A binder for this site on an Actinomycetes YbaB/EbfC DNA-binding family protein faces a mixed chemical problem. Helices place small nonpolar side chains among glutamates and glutamines, beside strands carrying valines and charged residues. Covering the greasy parts risks cutting polar neighbors off from water.

Target sequence: MRIEVEGSNPTADLESLRDWFAEVDELRGRVDEIQAPAGADKLGPLLEALSVAAGSGGVAAAVAASVIAWLRTRAGVVRVRVERPDGTKVSVDATSVRTLSPEAVRAQVEQLLSAIEPPR

Starting nanobody: QVQLVESGGGLVQAGGSLRLSCAASGFTFSTVFMWWYRQAPGKEREWVAAISQDGSKTWYADSVKGRFTISRDNAKNTVYLQMNSLKPEDTAVYYCNVNDYFTTDGNGNYWGQGTQVTVSA

In silico complex, binder last:
Amino acid sequence: MRIEVEGSNPTADLESLRDWFAEVDELRGRVDEIQAPAGADKLGPLLEALSVAAGSGGVAAAVAASVIAWLRTRAGVVRVRVERPDGTKVSVDATSVRTLSPEAVRAQVEQLLSAIEPPR
Amino acid sequence: QVQLVESGGGLVQAGGSLRLSCAASGFTFSTVFMWWYRQAPGKEREWVAAISQDGSKTWYADSVKGRFTISRDNAKNTVYLQMNSLKPEDTAVYYCNVNDYFTTDGNGNYWGQGTQVTVSA
């Protein structure tokens, strides 16, 4: 699956999300960086997206939990977009999850998981 | 255009019951979770309950567990909140909410206008 971040600082937020995923055991070795080619401005490649190897429900569950947890740490307007291998696009905004109680967070994780992992 | 319209609020005595309804339109109702929140005067809005797409899973705030029941009817595009054993602290404006993760152009987070529930001692 392909993961992007939208907002006022999309490259910095995506680097933060990459670093967040690196601390998740279930995602270890399953996250690749997708970088735009170096432009004429000599900034070098920009991190454009993350690719997560779609596998078992354990990976999708880890992505859902990690994305929700990461979004709760963001201030301001931040949105995570997930593109499934079939091209279906899923979006979740930090404002919808930021102030939730623990039980509500579990429900949001389940909703995101059901959106990024196709049934059967 | 997404619309959420709550109804069924009113004045009720402590120990009484109310059933709230939320009629939904403008999105594919059966593909999303539905949510209830409430906001008492002078307080931040707090989450109350959630229900999965087919109604097979439900979640509740600790303060309402055992008293409130969330349900849905996908044929009518409607989510319900059955509120039993009402207490004065349940007095609030009740909102239904959707997070439609499948929107292409932005935030899929929508709120109804709310329905007032007042529980007198």
């Amino acid at each position: 699956m392909r993961i992007e971040v939208e907002g006022s600082n999309p490259t910095a937020d995506l680097e933060s999300l990459r670093d967040w995923f690196a601390e998740v055991d279930e995602l270890r070795g399953r996250v690749d960086e997708i970088q735009a080619p170096a432009g004429a401005d000599k900034l070098g490649p920009l991190l454009e997206a993350l690719s997560v190897a779609a596998g078992s429900g354990g990976v999708a569950a880890a992505v859902a939990a990690s994305v929700i947890a990461w979004l709760r740490t963001r201030a301001g307007v931040v949105r995570v977009r997930v593109e499934r291998p079939d091209g279906t696009k899923v979006s979740v905004d930090a404002t919808s999850v930021r102030t939730l109680s623990p039980e509500a967070v579990r429900a949001q994780v389940e909703q995101l998981l059901s959106a990024i992992e196709p049934p059967r | 255009q997404v619309q959420l319209v709550e109804s069924g609020g009113g004045l009720v005595q402590a120990g009484g019951s109310l059933r709230l309804s939320c009629a939904a339109s403008g999105f594919t109702f059966s593909t999303v979770f539905m949510w209830w929140y409430r906001q008492a005067p002078g307080k931040e809005r707090e989450w109350v309950a959630a229900i999965s797409q087919d109604g097979s899973k439900t979640w509740y705030a600790d303060s309402v567990k055992g008293r409130f029941t969330i349900s849905r009817d996908n044929a009518k595009n409607t989510v319900y909140l059955q509120m039993n054993s009402l207490k004065p602290e349940d007095t609030a404006v009740y909102y239904c909410n959707v997070n439609d993760y499948f929107t292409t152009d932005g935030n899929g987070n929508y709120w109804g206008q709310g329905t007032q529930v007042t529980v007198s001692a």

Every structure and binding outcome here is computed, not measured. Numbering runs sequentially along each chain, without an antibody scheme. Mutations are always in the binder, and the baseline is the best design so far.

Q: Does mutating phenylalanine 33 to arginine and phenylalanine 102 to isoleucine make a weaker predicted binder?

A: Yes, far weaker. Originally, Phe33 in the CDR1 loop rests against the target's helical Glu110 and Gln111, while Phe102 in CDR3 covers target Thr88, Val90 and Ala115. The variant cannot be placed reliably, so contacts cannot explain the loss.

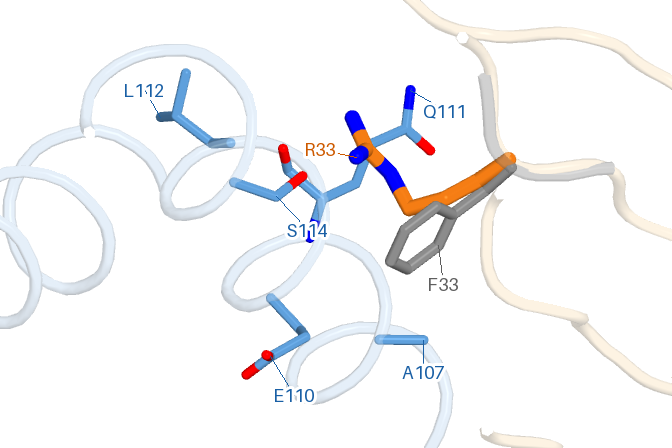
Phenylalanine 33 to arginine, overlaid on the baseline pose near target Glu110 and Gln111, with the old side chain gray, the new orange and target residues blue. The close-ups each come from a single predicted structure, whose polar contacts are dashed; the text counts only contacts that most of the models share.

Q: Where does a variant taking phenylalanine 33 to tyrosine and phenylalanine 102 to valine stand in predicted binding?

A: Behind the baseline. Tyr33 keeps the contacts with target Glu110 and Gln111, but Val102 only grazes the patch that phenylalanine covers. Lost nonpolar contact is a plausible cause.

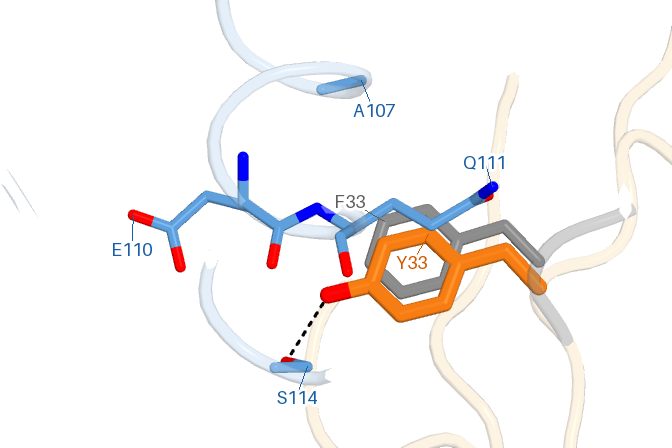
Phenylalanine 33 to tyrosine, beside target Glu110 and Gln111.

Q: Assume we mutate tyrosine 101 to isoleucine and phenylalanine 102 to histidine. Is binding predicted to drop?

A: No, it is predicted to rise, and both mutations enter the baseline. Tyr101 touches target Val90, Val92, Gln111 and Leu112 and hydrogen-bonds to Ser91 and Gln108, whereas Ile101 finds no consistent partner here. His102 retains target Val90 and Ala115, and binder Asn99 trades its backbone bond to target Gln111 for a side-chain one. These contacts do not explain the gain.

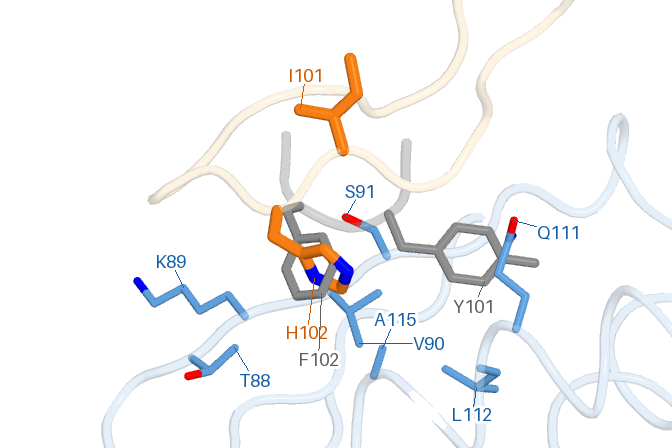
Tyrosine 101 to isoleucine and phenylalanine 102 to histidine, near target Val90, Gln111 and Ala115.

Q: Quick check on phenylalanine 33 to threonine with threonine 103 to aspartate: gain, loss, or wash?

A: A predicted gain, and both are carried forward. Thr33 gives up target Glu110 but touches Gln111 and forms a backbone hydrogen bond to it. Position 103 in CDR3 stays marginal, skimming target Ser91 instead of Lys89. Binder Trp35 exchanges target Gln111 for Ala104, binder Trp59 reaches target Arg106, and binder Asn99 recovers its backbone bond. A smaller residue 33 may let the helix settle differently.

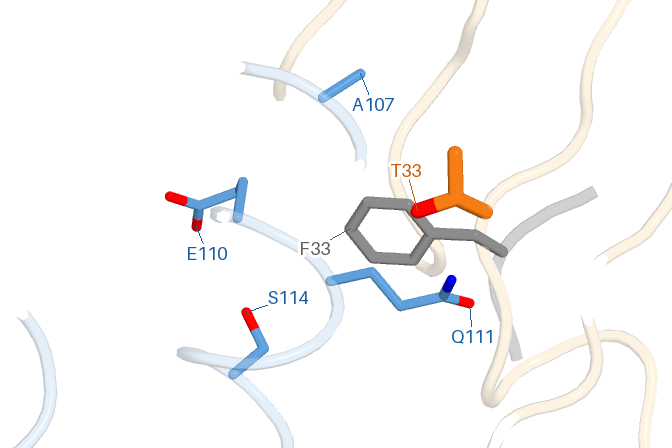
Phenylalanine 33 to threonine, beside target Glu110 and Gln111.

Q: Is predicted binding weaker after mutating threonine 33 to phenylalanine, glutamine 53 to asparagine and isoleucine 101 to tyrosine?

A: Yes, much weaker. In CDR2, the shorter Asn53 loses the hydrogen bond to target Ser114. Phe33 regains target Glu110, while binder Trp59 loses target Arg106. Baseline Ile101 now lies against target Val90 and Gln111, pairing backbones with Ser91; Tyr101 keeps that pairing but trades Val90 for Val92, Gln108 and Leu112. No single mutation can be blamed.

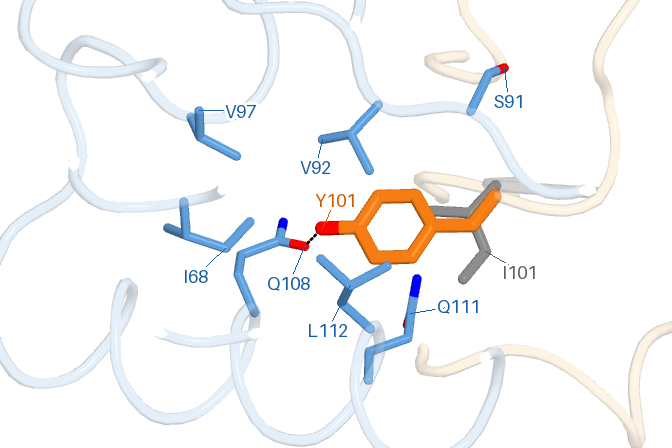
Isoleucine 101 to tyrosine, among target Ser91, Val92, Gln108 and Leu112.

Q: Where does histidine 102 to tyrosine with asparagine 109 to glutamine leave predicted binding?

A: Far behind the baseline. Both CDR3 positions firm up faint contacts: Tyr102 covers target Thr88, Val90 and Ala115, and Gln109 hydrogen-bonds to target Ser96. However, binder Thr104 loses its packing against target Lys89 and Val90, which may outweigh those additions.

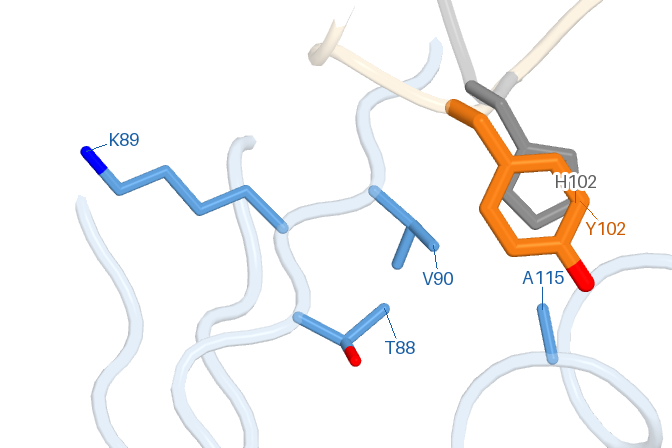
Histidine 102 to tyrosine, near target Thr88, Val90 and Ala115.

Q: Suppose we mutate glycine 106 to proline and asparagine 109 to tyrosine. Is binding expected to drop?

A: Yes, a steep drop is predicted, with no dependable bound arrangement. In the baseline, CDR3's Gly106 makes a backbone hydrogen bond to target Arg79, and Asn109 brushes target Ser96. Proline restricts the backbone and might prevent that loop shape.

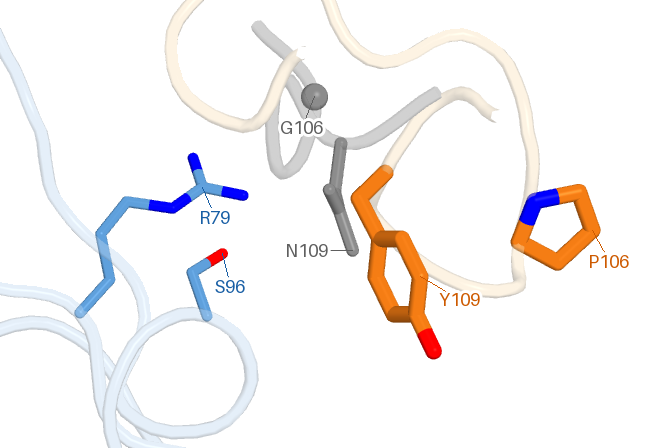
Glycine 106 to proline and asparagine 109 to tyrosine, overlaid on the baseline pose near target Arg79 and Ser96.

Q: Asparagine 107 to lysine with asparagine 109 to phenylalanine: gain, loss, or wash?

A: A large predicted loss. Baseline Asn107 in CDR3 sits against target Asp93, so lysine might seem a natural partner, while Phe109 brings a ring to a position near target Ser96. The variant's placement is too uncertain to show what either does.

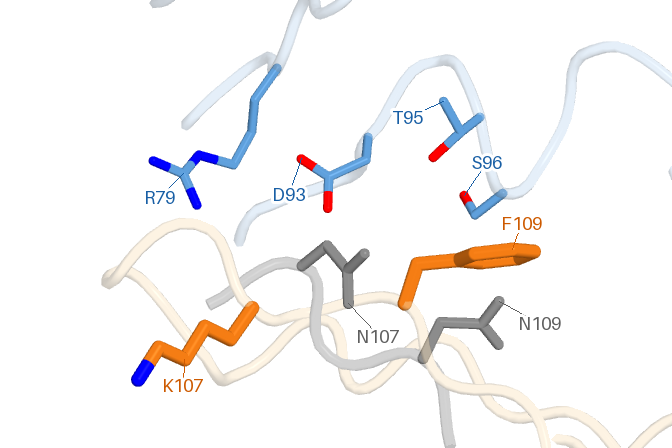
Asparagine 107 to lysine and asparagine 109 to phenylalanine, with target Asp93 and Ser96.

Q: Do isoleucine 101 to asparagine and aspartate 105 to lysine weaken predicted binding?

A: Yes, greatly. The nanobody docks differently, with Asn101 leaving the target's Val90 and Ser91 to hydrogen-bond with Ser96 and touch Gln108. Lys105 loses aspartate's faint contact with target Arg79. Both lost hydrophobic contact and charge repulsion could contribute.

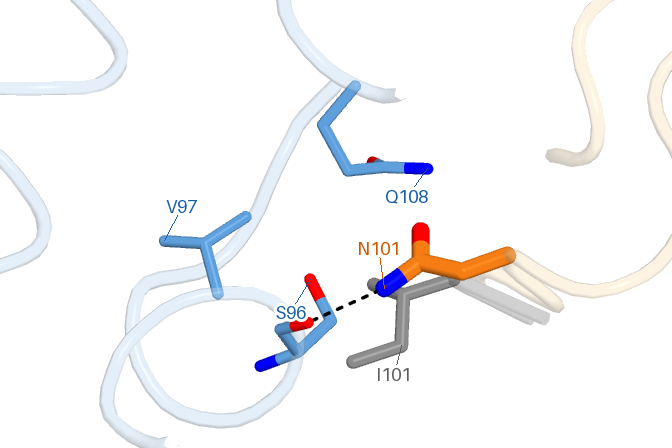
Isoleucine 101 to asparagine near target Ser96 and Gln108, with the baseline overlaid on the variant's pose.

Q: Where does threonine 31 to serine with threonine 33 to serine stand in predicted binding?

A: Far behind the baseline. Each CDR1 residue sheds only a methyl group, yet the binder shifts. Ser31 loses a glancing contact with target Gln111, and Ser33 hydrogen-bonds to that residue without nestling against it. Threonine's methyl at 33 may help seat the loop.

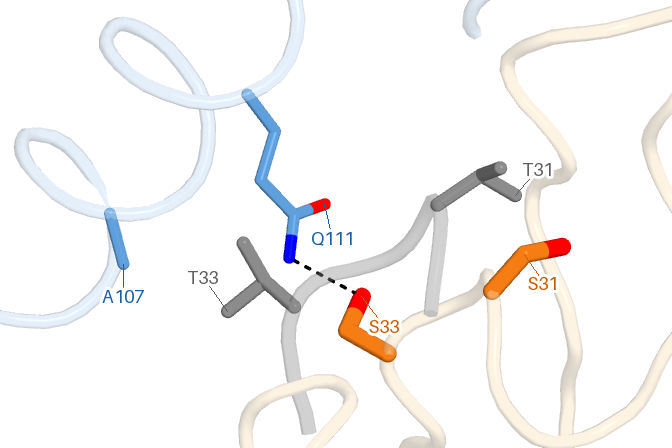
Threonine 31 to serine and threonine 33 to serine, near target Ala107 and Gln111.

Q: Assume asparagine 99 to threonine, threonine 104 to tyrosine and glycine 106 to alanine are introduced. Is binding predicted to fall?

A: Yes, it is predicted to fall sharply, and no trustworthy complex emerges. The original CDR3 residues hydrogen-bond to target Gln111, Arg81 and Arg79, respectively, so several attachments are at risk together.

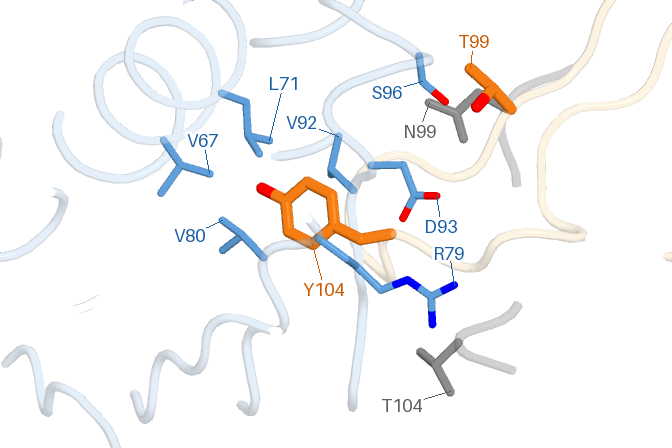
Threonine 104 to tyrosine and asparagine 99 to threonine, overlaid on the baseline pose with target Arg79, Val92 and Ser96.

Q: Threonine 31 to lysine, histidine 102 to tyrosine and asparagine 109 to glutamine: gain, loss, or wash?

A: A predicted gain, and all three join the baseline. Tyr102 and Gln109 turn faint contacts into packing against target Val90 and Ser96. That pair alone fares far worse on the same baseline, so Lys31 makes the difference in this combination. The contacts do not reveal why: it loses threonine's brush with target Gln111 and gains no lasting partner.

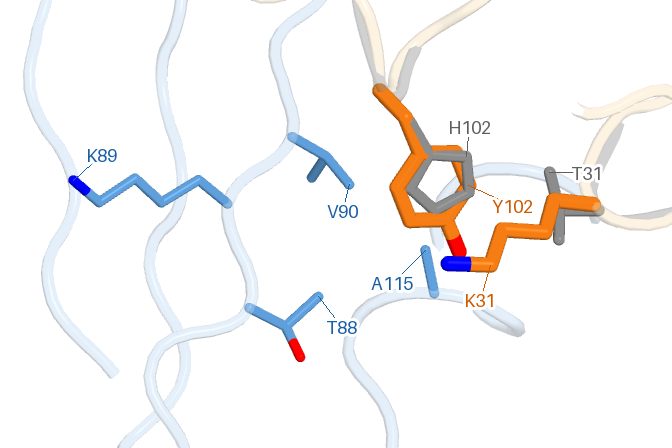
Histidine 102 to tyrosine and threonine 31 to lysine, with target Lys89, Val90 and Ala115.

Q: Do isoleucine 101 to threonine and glycine 106 to serine give a weaker predicted binder?

A: Yes, far weaker, with its position unresolved. Threonine offers less nonpolar surface to target Val90, and serine may disturb the backbone bond to target Arg79.

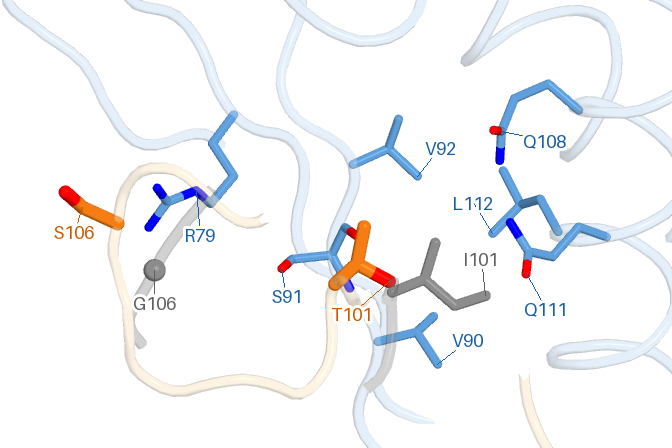
Isoleucine 101 to threonine and glycine 106 to serine, overlaid on the baseline pose near target Arg79, Val90 and Ser91.

Q: How does threonine 33 to proline with glycine 106 to leucine compare with the baseline?

A: It is predicted to trail badly, with no convincing docking. Both replaced residues make backbone hydrogen bonds, to target Gln111 and Arg79, and either mutation could distort the necessary geometry.

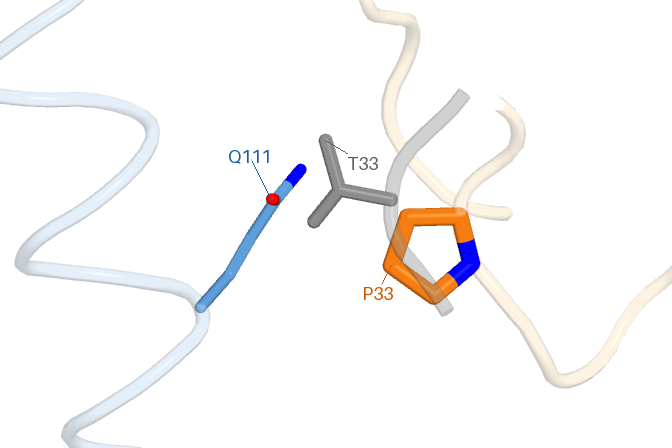
Threonine 33 to proline, with target Gln111.

Q: Suppose we mutate glutamine 53 to aspartate and isoleucine 101 to tryptophan. Does predicted binding drop?

A: Yes, steeply. Asp53 preserves the bond to target Ser114. Trp101 keeps its backbone pairing but leaves target Val90 for Val92, Gln108 and Leu112. Binder Thr33 and Tyr102 gain contacts, while Asn99 loses its bond to target Gln108 and binder Gln109 leaves target Ser96. The bulky ring may displace its neighbors.

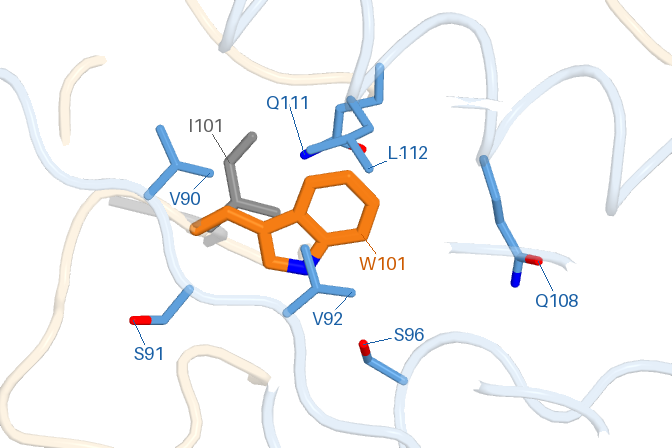
Isoleucine 101 to tryptophan, among target Val90, Val92, Gln108 and Leu112.

The best design carries Lys31, Thr33, Ile101, Tyr102, Asp103 and Gln109, and is predicted to bind far better than the start.

Final sequence: QVQLVESGGGLVQAGGSLRLSCAASGFTFSKVTMWWYRQAPGKEREWVAAISQDGSKTWYADSVKGRFTISRDNAKNTVYLQMNSLKPEDTAVYYCNVNDIYDTDGNGQYWGQGTQVTVSA

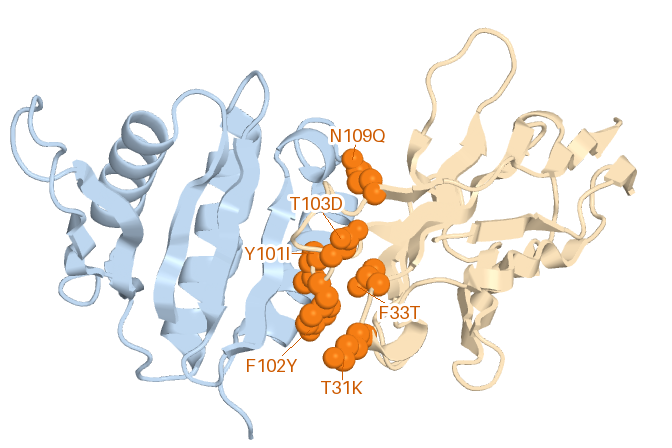
The final complex, with the target pale blue, the binder pale orange and side chains that differ from the start as orange spheres.

Along the target helix from Glu103 to Ser114, the predictions favor a design with aromatic cover from binder Trp35, Trp47 and Trp59 and a salt bridge from binder Lys57 to target Glu110, though these positions go unvaried. They also favor compact threonine at 33 and asparagine at 99 against target Gln111, and a polar residue at 53 that reaches target Ser114.

Along the strands, they favor a medium-sized hydrophobic residue at 101 and a ring at 102, both against target Val90. Binder Thr104, Gly106 and Asn107 add contacts with target Arg81, Arg79 and Asp93, and an amide at 109 meets target Ser96. Variants that replace Gly106, put a ring at 109, or make 101 polar or bulky all fare poorly. Those mutations always arrive with others, so they are best treated as risks to avoid rather than established causes.